Mutating a minibinder against a Zetaproteobacteria protein-tyrosine-phosphatase

The target is a protein-tyrosine-phosphatase from Zetaproteobacteria, possibly a single domain of it.

Target sequence: MFMPTPIMMVCAGNICRSPFAEFYMRKALAEKGIEGEVFSRGLLLMPGKRVPEKGLKVALEFGVDMSTHMSQALLAPDMDRAALVLVMEPDQRQHLMKKRPEHLGKVMLLSQPCGGKVVDDPMGRSEETFRRVYGEIATCVDAWVKRF

Starting binder sequence: MSDEEIDRRYRREIFRLAFRMQDEVRELSDRVGSPRKREIARAAYYQVIQKLYEGLEAIRRISDSERRRAAFRAVKSFLRTAMERLAAFLRRR

This is the structural model for those sequences.
């Protein structure tokens, strides 16, 4: 199966979870020689936030440098442009589906190939929590990339 | 139901409210003709969401479950009140 492109990663704030999913998938695609665009957005309008230091530090353990990331809110053109939209929680999928039902077929949980578990928000938590959550995201992203 | 599951339910309810009220504020803001009024509303909205995140982060450090639940209710009440005020501001001519 060819990669659906672009892929948009979505969480509530676009601060901790979706930026890691974006950067990690970009890395995984490059390692397999797969061309495609990945970007990320937040459901809440809270632009210009950097990934917190704990997230930056832990992401480096996965070979991912998110130091250039700045949060961006999801806008209607992003939904139109994305070929696949991957969310962290079922409530986020439900929100997008209610707002834009024409996009039903392209909004899925990031964790769908890994059993569909919620990817918890690590913001304000320990480095160990960041490591667990980023590990879960990495596993899910690897499962998606394997399908491409 | 475990404490963690109960806390997750509170967080989910708060974010559901945040998404709904953000949509209402956005629709009202789109109808405002004044770029100045839209900019004021956007700045106020950013402050509300920032305080929401700060509140939710602070709750993680509360060990007593009943105090956490009271704090969740307070955060939800703050969000509702602040966003209702913002919506009212946007409806004024």
């Amino acid at each position: 199966m060819f990669m659906p492109t672009p892929i948009m990663m979505v969480c509530a704030g676009n601060i901790c979870r979706s930026p890691f999913a974006e950067f990690y998938m970009r890395k995984a695609l490059a390692e397999k020689g797969i061309e495609g665009e990945v970007f990320s957005r937040g459901l809440l309008l809270m632009p210009g936030k950097r990934v917190p230091e704990k997230g930056l530090k832990v992401a480096l353990e996965f070979g991912v440098d998110m130091s250039t990331h700045m949060s961006q809110a999801l806008l209607a053109p992003d939904m139109d442009r994305a070929a696949l939209v991957l969310v962290m929680e079922p409530d986020q999928r439900q929100h997008l589906m209610k707002k834009r039902p024409e996009h039903l077929g392209k909004v899925m949980l990031l964790s769908q190939p890994c059993g569909g578990k919620v990817v918890d928000d690590p913001m304000g938590r320990s480095e160990e929590t960041f490591r667990r959550v980023y590990g879960e995201i990495a596993t899910c992203v690897d499962a998606w990339v394997k399908r491409f | 139901m475990s404490d963690e599951e109960i806390d997750r339910r509170y967080r989910r309810e708060i974010f559901r409210l945040a998404f709904r009220m953000q949509d209402e504020v956005r629709e009202l803001s789109d109808r405002v003709g004044s770029p100045r009024k839209r900019e004021i509303a956007r700045a106020a909205y950013y402050q509300v969401i920032q305080k929401l995140y700060e509140g939710l982060e602070a709750i993680r450090r509360i060990s007593d479950s009943e105090r956490r639940r009271a704090a969740f209710r307070a955060v939800k009440s703050f969000l509702r009140t602040a966003m209702e005020r913002l919506a009212a501001f946007l409806r004024r001519r």

Every structure and outcome described here is a prediction, and none rests on a binding measurement.

The first variant carries R42->K, in helix 2 of the binder, and it is essentially level with the starting design by the score. Neither the arginine nor the lysine holds a steady contact with the target, so one positive side chain replaces another with no interaction at stake. Elsewhere in the model, binder E4 picks up a salt bridge to target R125 and binder F19 touches target A12, but these bring no net gain. The starting design remains the current lead.

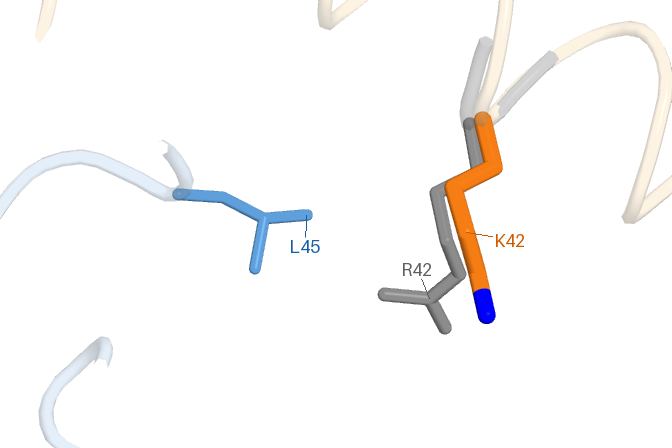
R42->K beside target L45, with the old side chain in gray, the new one in orange and target residues in blue. In every panel, a dashed line is a polar contact in that particular model; some don't hold up in repeat predictions, and the text doesn't count them.

Y53->H, also in helix 2, underperforms in silico. The tyrosine hydrogen-bonds to the backbone of target G13 and lays its ring against target L44 and M46. Histidine keeps only the M46 contact. It is shorter and more polar, and it probably cannot span the distance to G13 or cover the leucine. The tyrosine stays.

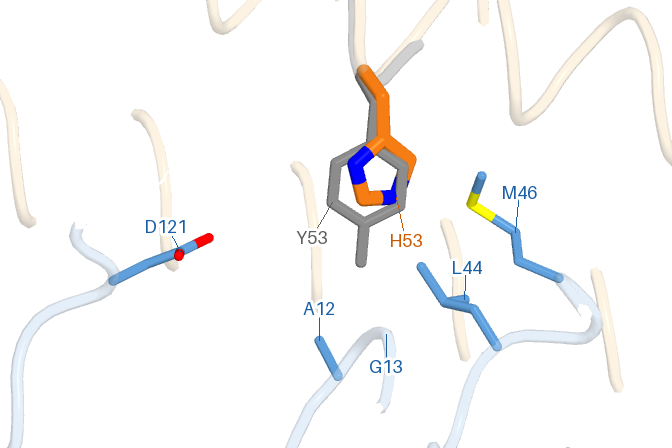
Y53->H with target A12, G13, L44, M46 and D121.

In helix 1, Q22->R is computed to be strongly unfavorable. The glutamine hydrogen-bonds to the backbone of target L43 and L45 while resting against L44 between them. With arginine, the prediction no longer settles on a reliable arrangement of the complex, so there are no new contacts to interpret. A glutamine amide can both donate and accept hydrogen bonds, which suits an exposed stretch of main chain. Arginine is longer, charged and only a donor, and it plausibly disrupts that close fit. Q22 is kept.

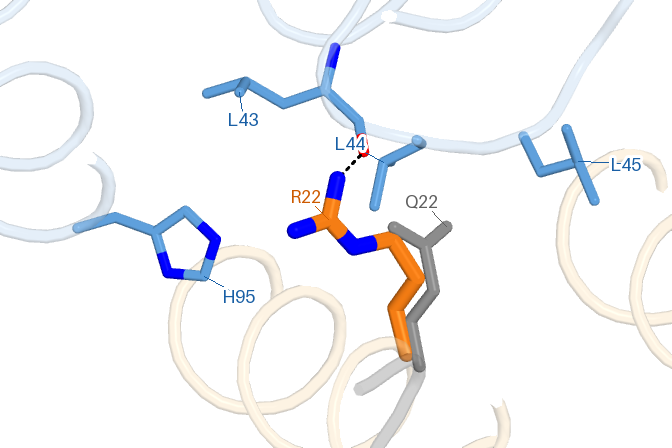
Q22->R with target L43, L44, L45 and H95.

The next variant, Y46->I in helix 2, outperforms the current lead in silico by a wide margin. The isoleucine lies against target L45 and P47, just as the tyrosine does, and binder R42 now also leans on L45. With the partners of position 46 unchanged, the contacts alone do not account for so large a gain. My inference is that a compact aliphatic side chain fits the leucine and proline more snugly than a bulky phenol, and may leave room for R42 to settle. This variant becomes the current lead, and I46 is carried forward.

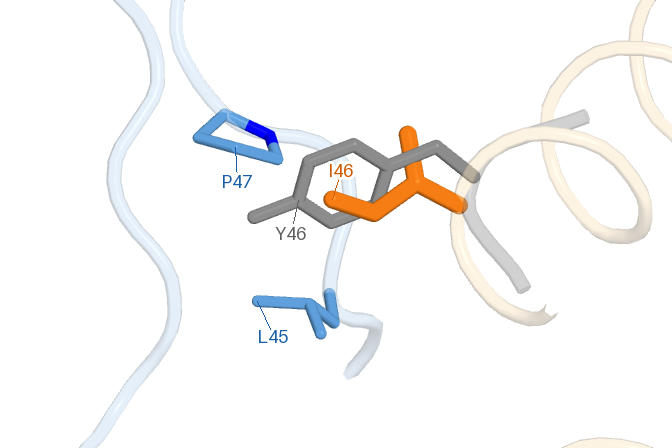
Y46->I with target L45 and P47.

With R8->L, in helix 1, the design is inferior to the current lead by the score. The arginine forms a salt bridge with target D120, whereas the leucine finds no lasting partner on the target. A short hydrocarbon side chain has little to offer a carboxylate. Binder R11 gains a salt bridge to the neighboring target D121, but that apparently does not make up for the loss, and the mutation is dropped.

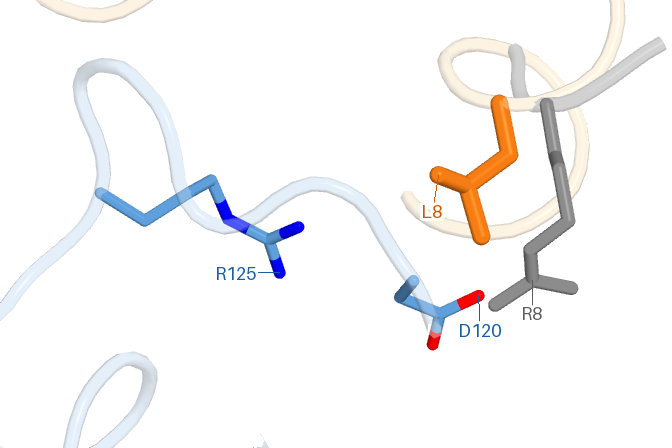
R8->L with target D120 and R125.

R60->K, in helix 2, is computed to be unfavorable. The arginine hydrogen-bonds to the backbone of target D121 and M123 and lies along G124 and R125, despite sharing the positive charge of R125. Lysine preserves all of this except the bond to D121. Since the charge is the same, the difference likely comes from geometry: a broad guanidinium group can bridge separate backbone carbonyls more readily than a single amino group can. R60 remains in place.

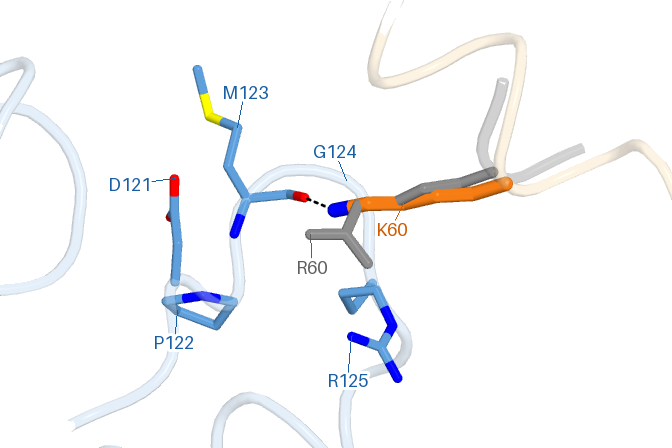
R60->K with the target segment D121, P122, M123, G124 and R125.

Back in helix 2 at position 46, I46->L underperforms the current lead in silico. Leucine still touches target L45 but loses P47, and binder R42 loses its own contact with L45. The two residues are isomers, so size and hydrophobicity are nearly constant and shape is the likely explanation. Isoleucine branches right next to the backbone, which may put its bulk where it can meet both the target leucine and the proline. The current lead keeps I46.

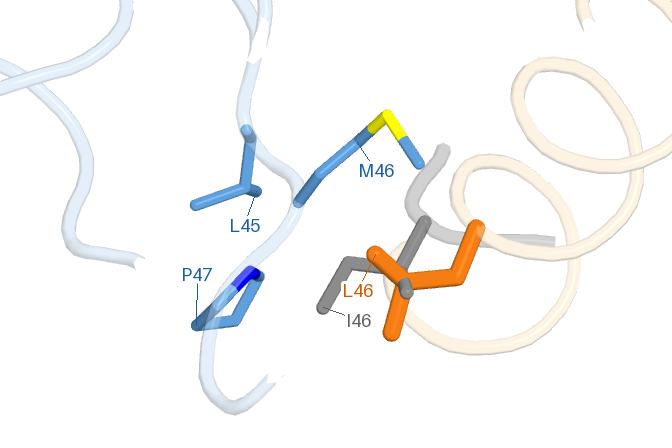
I46->L with target L45, M46 and P47.

The helix 1 mutation R12->K gives a variant that is inferior by the score. Both side chains rest against target D91 and form a salt bridge with it, so the contacts do not explain the drop. Arginine may offer better reach or hydrogen-bond geometry toward the carboxylate, but that is conjecture. The lysine is not adopted.

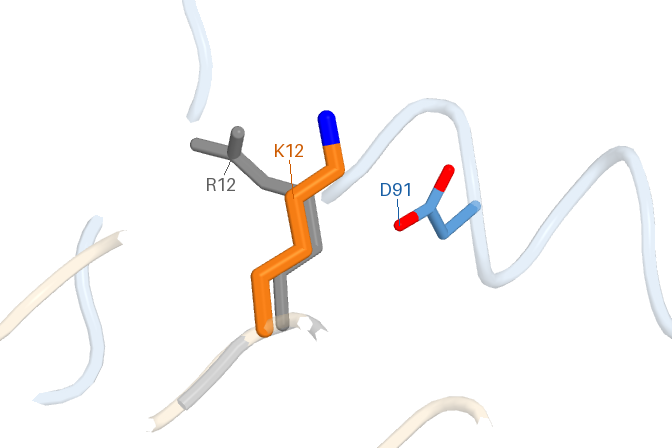
R12->K with target D91.

F15->Y, a turn further along helix 1, is computed to be unfavorable. Either ring sits against target A12 and L44, and in the variant binder Q50 also comes into contact with target K49. No lost contact accounts for the result. One possibility is that the added hydroxyl enters a largely nonpolar spot and gives up water without gaining a hydrogen bond in return. The phenylalanine is retained.

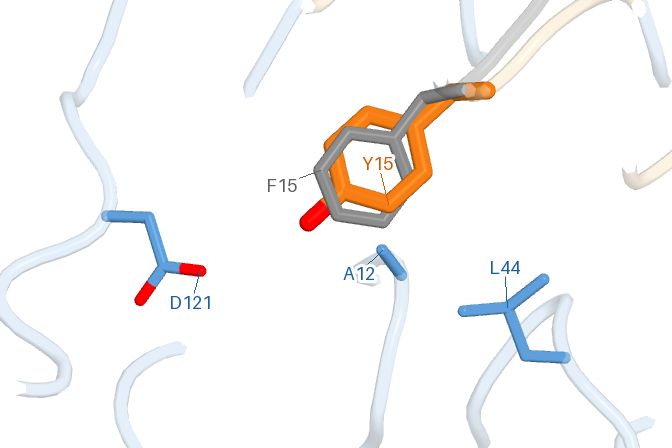
F15->Y with target A12, L44 and D121.

Position 8 in helix 1 changes again with R8->Y, which underperforms in silico. The tyrosine hydrogen-bonds to target E89, but the salt bridge from arginine to target D120 is gone. Together with the leucine variant, this suggests that the charge pair is what matters here, since neither a nonpolar side chain nor a neutral hydrogen bond to another acid replaces it. The current lead is unchanged.

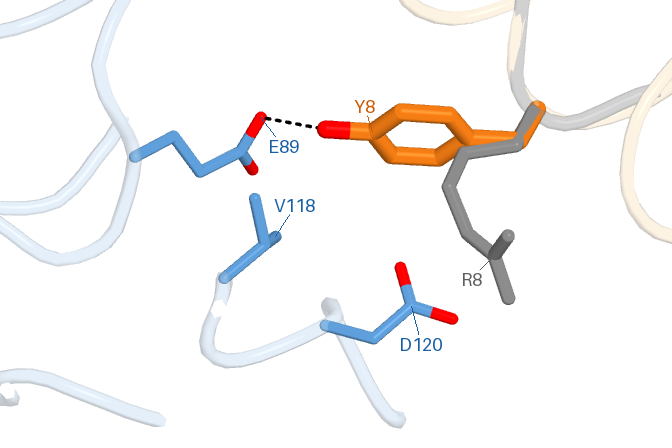
R8->Y with target E89, V118 and D120.

F19->Y, in helix 1, is superior to the current lead by the score. The phenylalanine sits against target L43, L44 and H95. Tyrosine holds on to these and adds target A12 and Q92, so it touches both the target's loops and the helix beside them. No new hydrogen bond is evident, and the gain probably comes from a slightly longer side chain filling a site whose rim is polar enough to accept a hydroxyl. The same substitution that costs something at position 15 thus helps one turn away. This variant, with Y19 and I46, becomes the current lead.

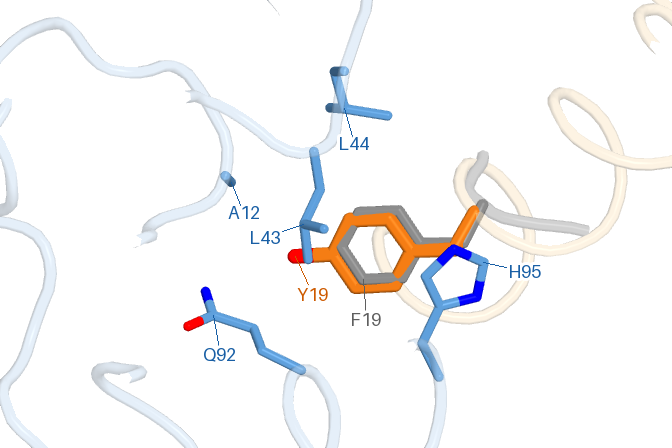
F19->Y with target A12, L43, L44, Q92 and H95.

At the same position, Y19->H underperforms heavily in silico. Histidine still meets target L43, L44 and H95 but gives up A12 and Q92, and binder R16 no longer rests against target D91. Phenylalanine has the same partners as histidine, yet replacing tyrosine with histidine is a large setback where the step between phenylalanine and tyrosine is more moderate. The likely reason is that a small, polar imidazole covers the two leucines poorly, so the site seems to need a full-sized hydrophobic ring. Y19 stays.

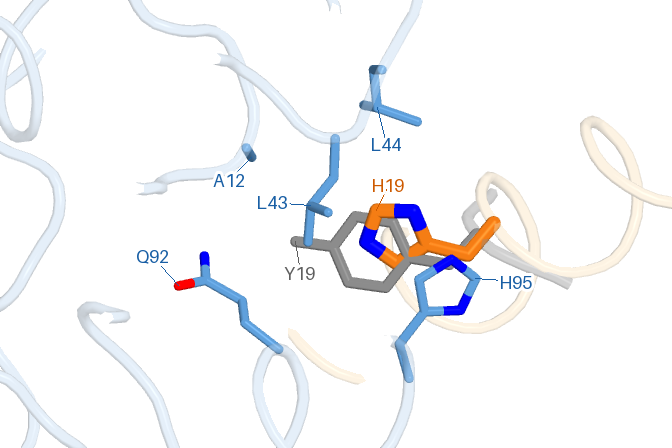
Y19->H with target A12, L43, L44, Q92 and H95.

E4->D, near the start of helix 1, is computed to be roughly neutral. In the current lead the glutamate has no persistent contact with the target, and the aspartate has none either. Shortening an acidic side chain at the fringe of the interface would be expected to matter little. The current lead continues with E4.

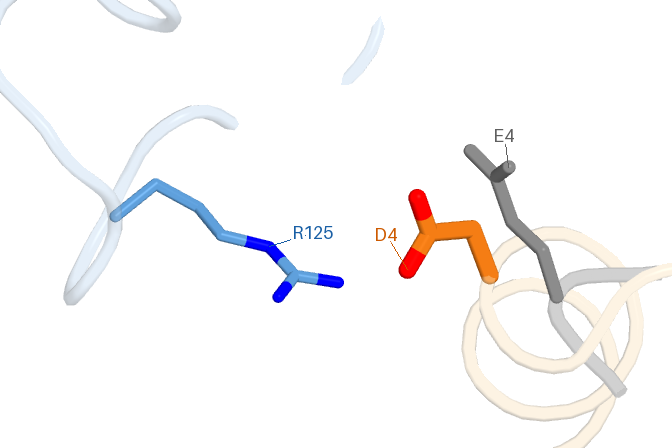
E4->D with target R125.

The variant with E57->Q, in helix 2, performs about as well as the current lead in silico. The glutamate touches target G124, while the glutamine touches the adjacent M123 instead. Neither forms a salt bridge or hydrogen bond to the target, which suggests that this position supplies some surface against the loop and that its charge is of little consequence. The mutation is not carried forward.

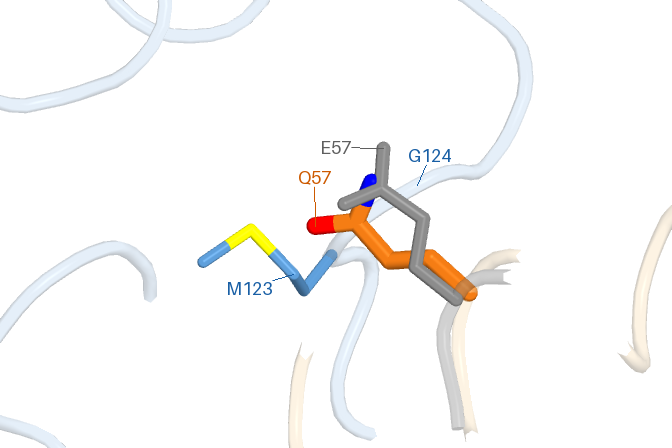
E57->Q with target M123 and G124.

I46->Q, in helix 2, is inferior to the current lead by the score. Glutamine contacts target L45 and P47, as isoleucine does, so the difference presumably lies in the quality of the contact. A flexible, polar amide is a poor match for the hydrocarbon surfaces of leucine and proline. Tyrosine and glutamine both reach the same partners and leucine has the same chemistry, yet all fall short of isoleucine, which points to a need for nonpolar character and a particular shape together. I46 is retained.

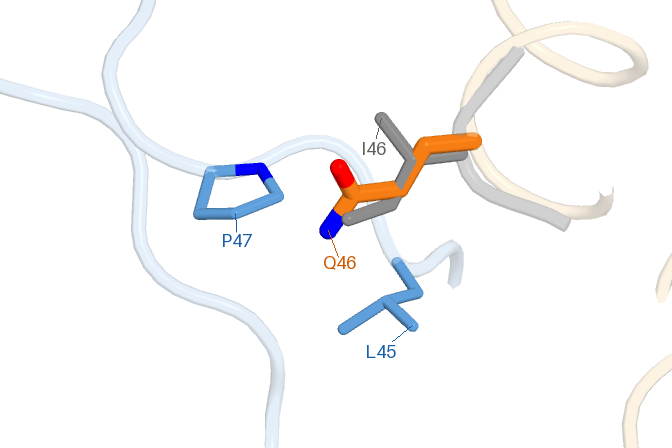
I46->Q with target L45 and P47.

Q50->E, also in helix 2, leaves the design about even with the current lead by the score. The glutamine only grazes target M46 and K49, whereas the glutamate lies against K49 and forms a salt bridge with it. The new charge pair brings no clear benefit, perhaps because an exposed lysine and glutamate are already well served by water. The current lead keeps Q50.

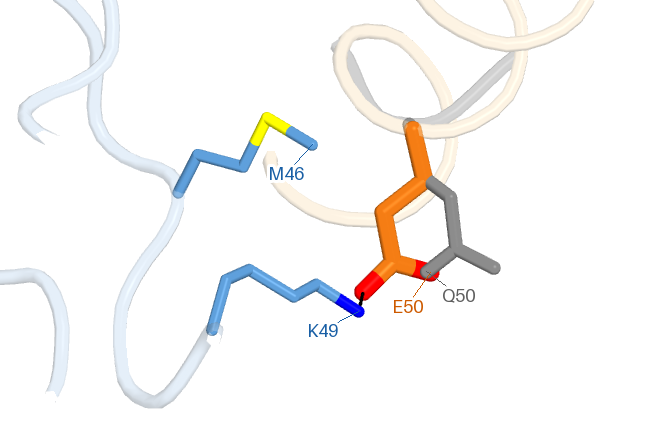
Q50->E with target M46 and K49.

The best design overall is therefore the starting binder with Y46->I and F19->Y. It outperforms the start in silico by a large margin, and its interface is predicted with confidence.

Final binder sequence: MSDEEIDRRYRREIFRLAYRMQDEVRELSDRVGSPRKREIARAAYIQVIQKLYEGLEAIRRISDSERRRAAFRAVKSFLRTAMERLAAFLRRR

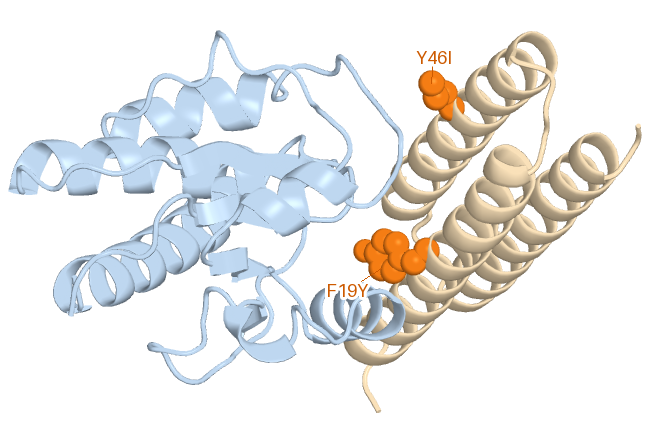
The final complex, with the target in pale blue, the binder in pale orange and the side chains that differ from the start as orange spheres.

The predictions favor a binder that wraps the target's nonpolar loop from L43 to P47 with closely fitted side chains. On the binder, that means phenylalanine at 15 against target A12 and L44, tyrosine at 19 between those residues and target Q92 and H95, and isoleucine at 46 on target L45 and P47. Binder Y45 and I49 add to this cover, though neither is varied here. The models also favor side chains with the reach and geometry to hydrogen-bond to the target's backbone: Q22 to target L43 and L45, Y53 to target G13, and R60 to target D121 and M123. Around these, arginine is preferred at binder positions 8 and 12, facing target D120 and D91, and the untested salt bridges from binder R16 to target D91 and binder D23 to target K99 complete the rim.

The predictions argue most strongly against arginine at 22 and histidine at 19. They also disfavor histidine at 53, a hydroxyl on the ring at 15, tyrosine, leucine or glutamine at 46, an uncharged residue at 8, and lysine in place of arginine at 12 or 60. Conservative changes at binder positions 4, 42, 50 and 57 are computed to make little difference, even when they add a salt bridge, so the shape and chemistry of the central contacts deserve attention first.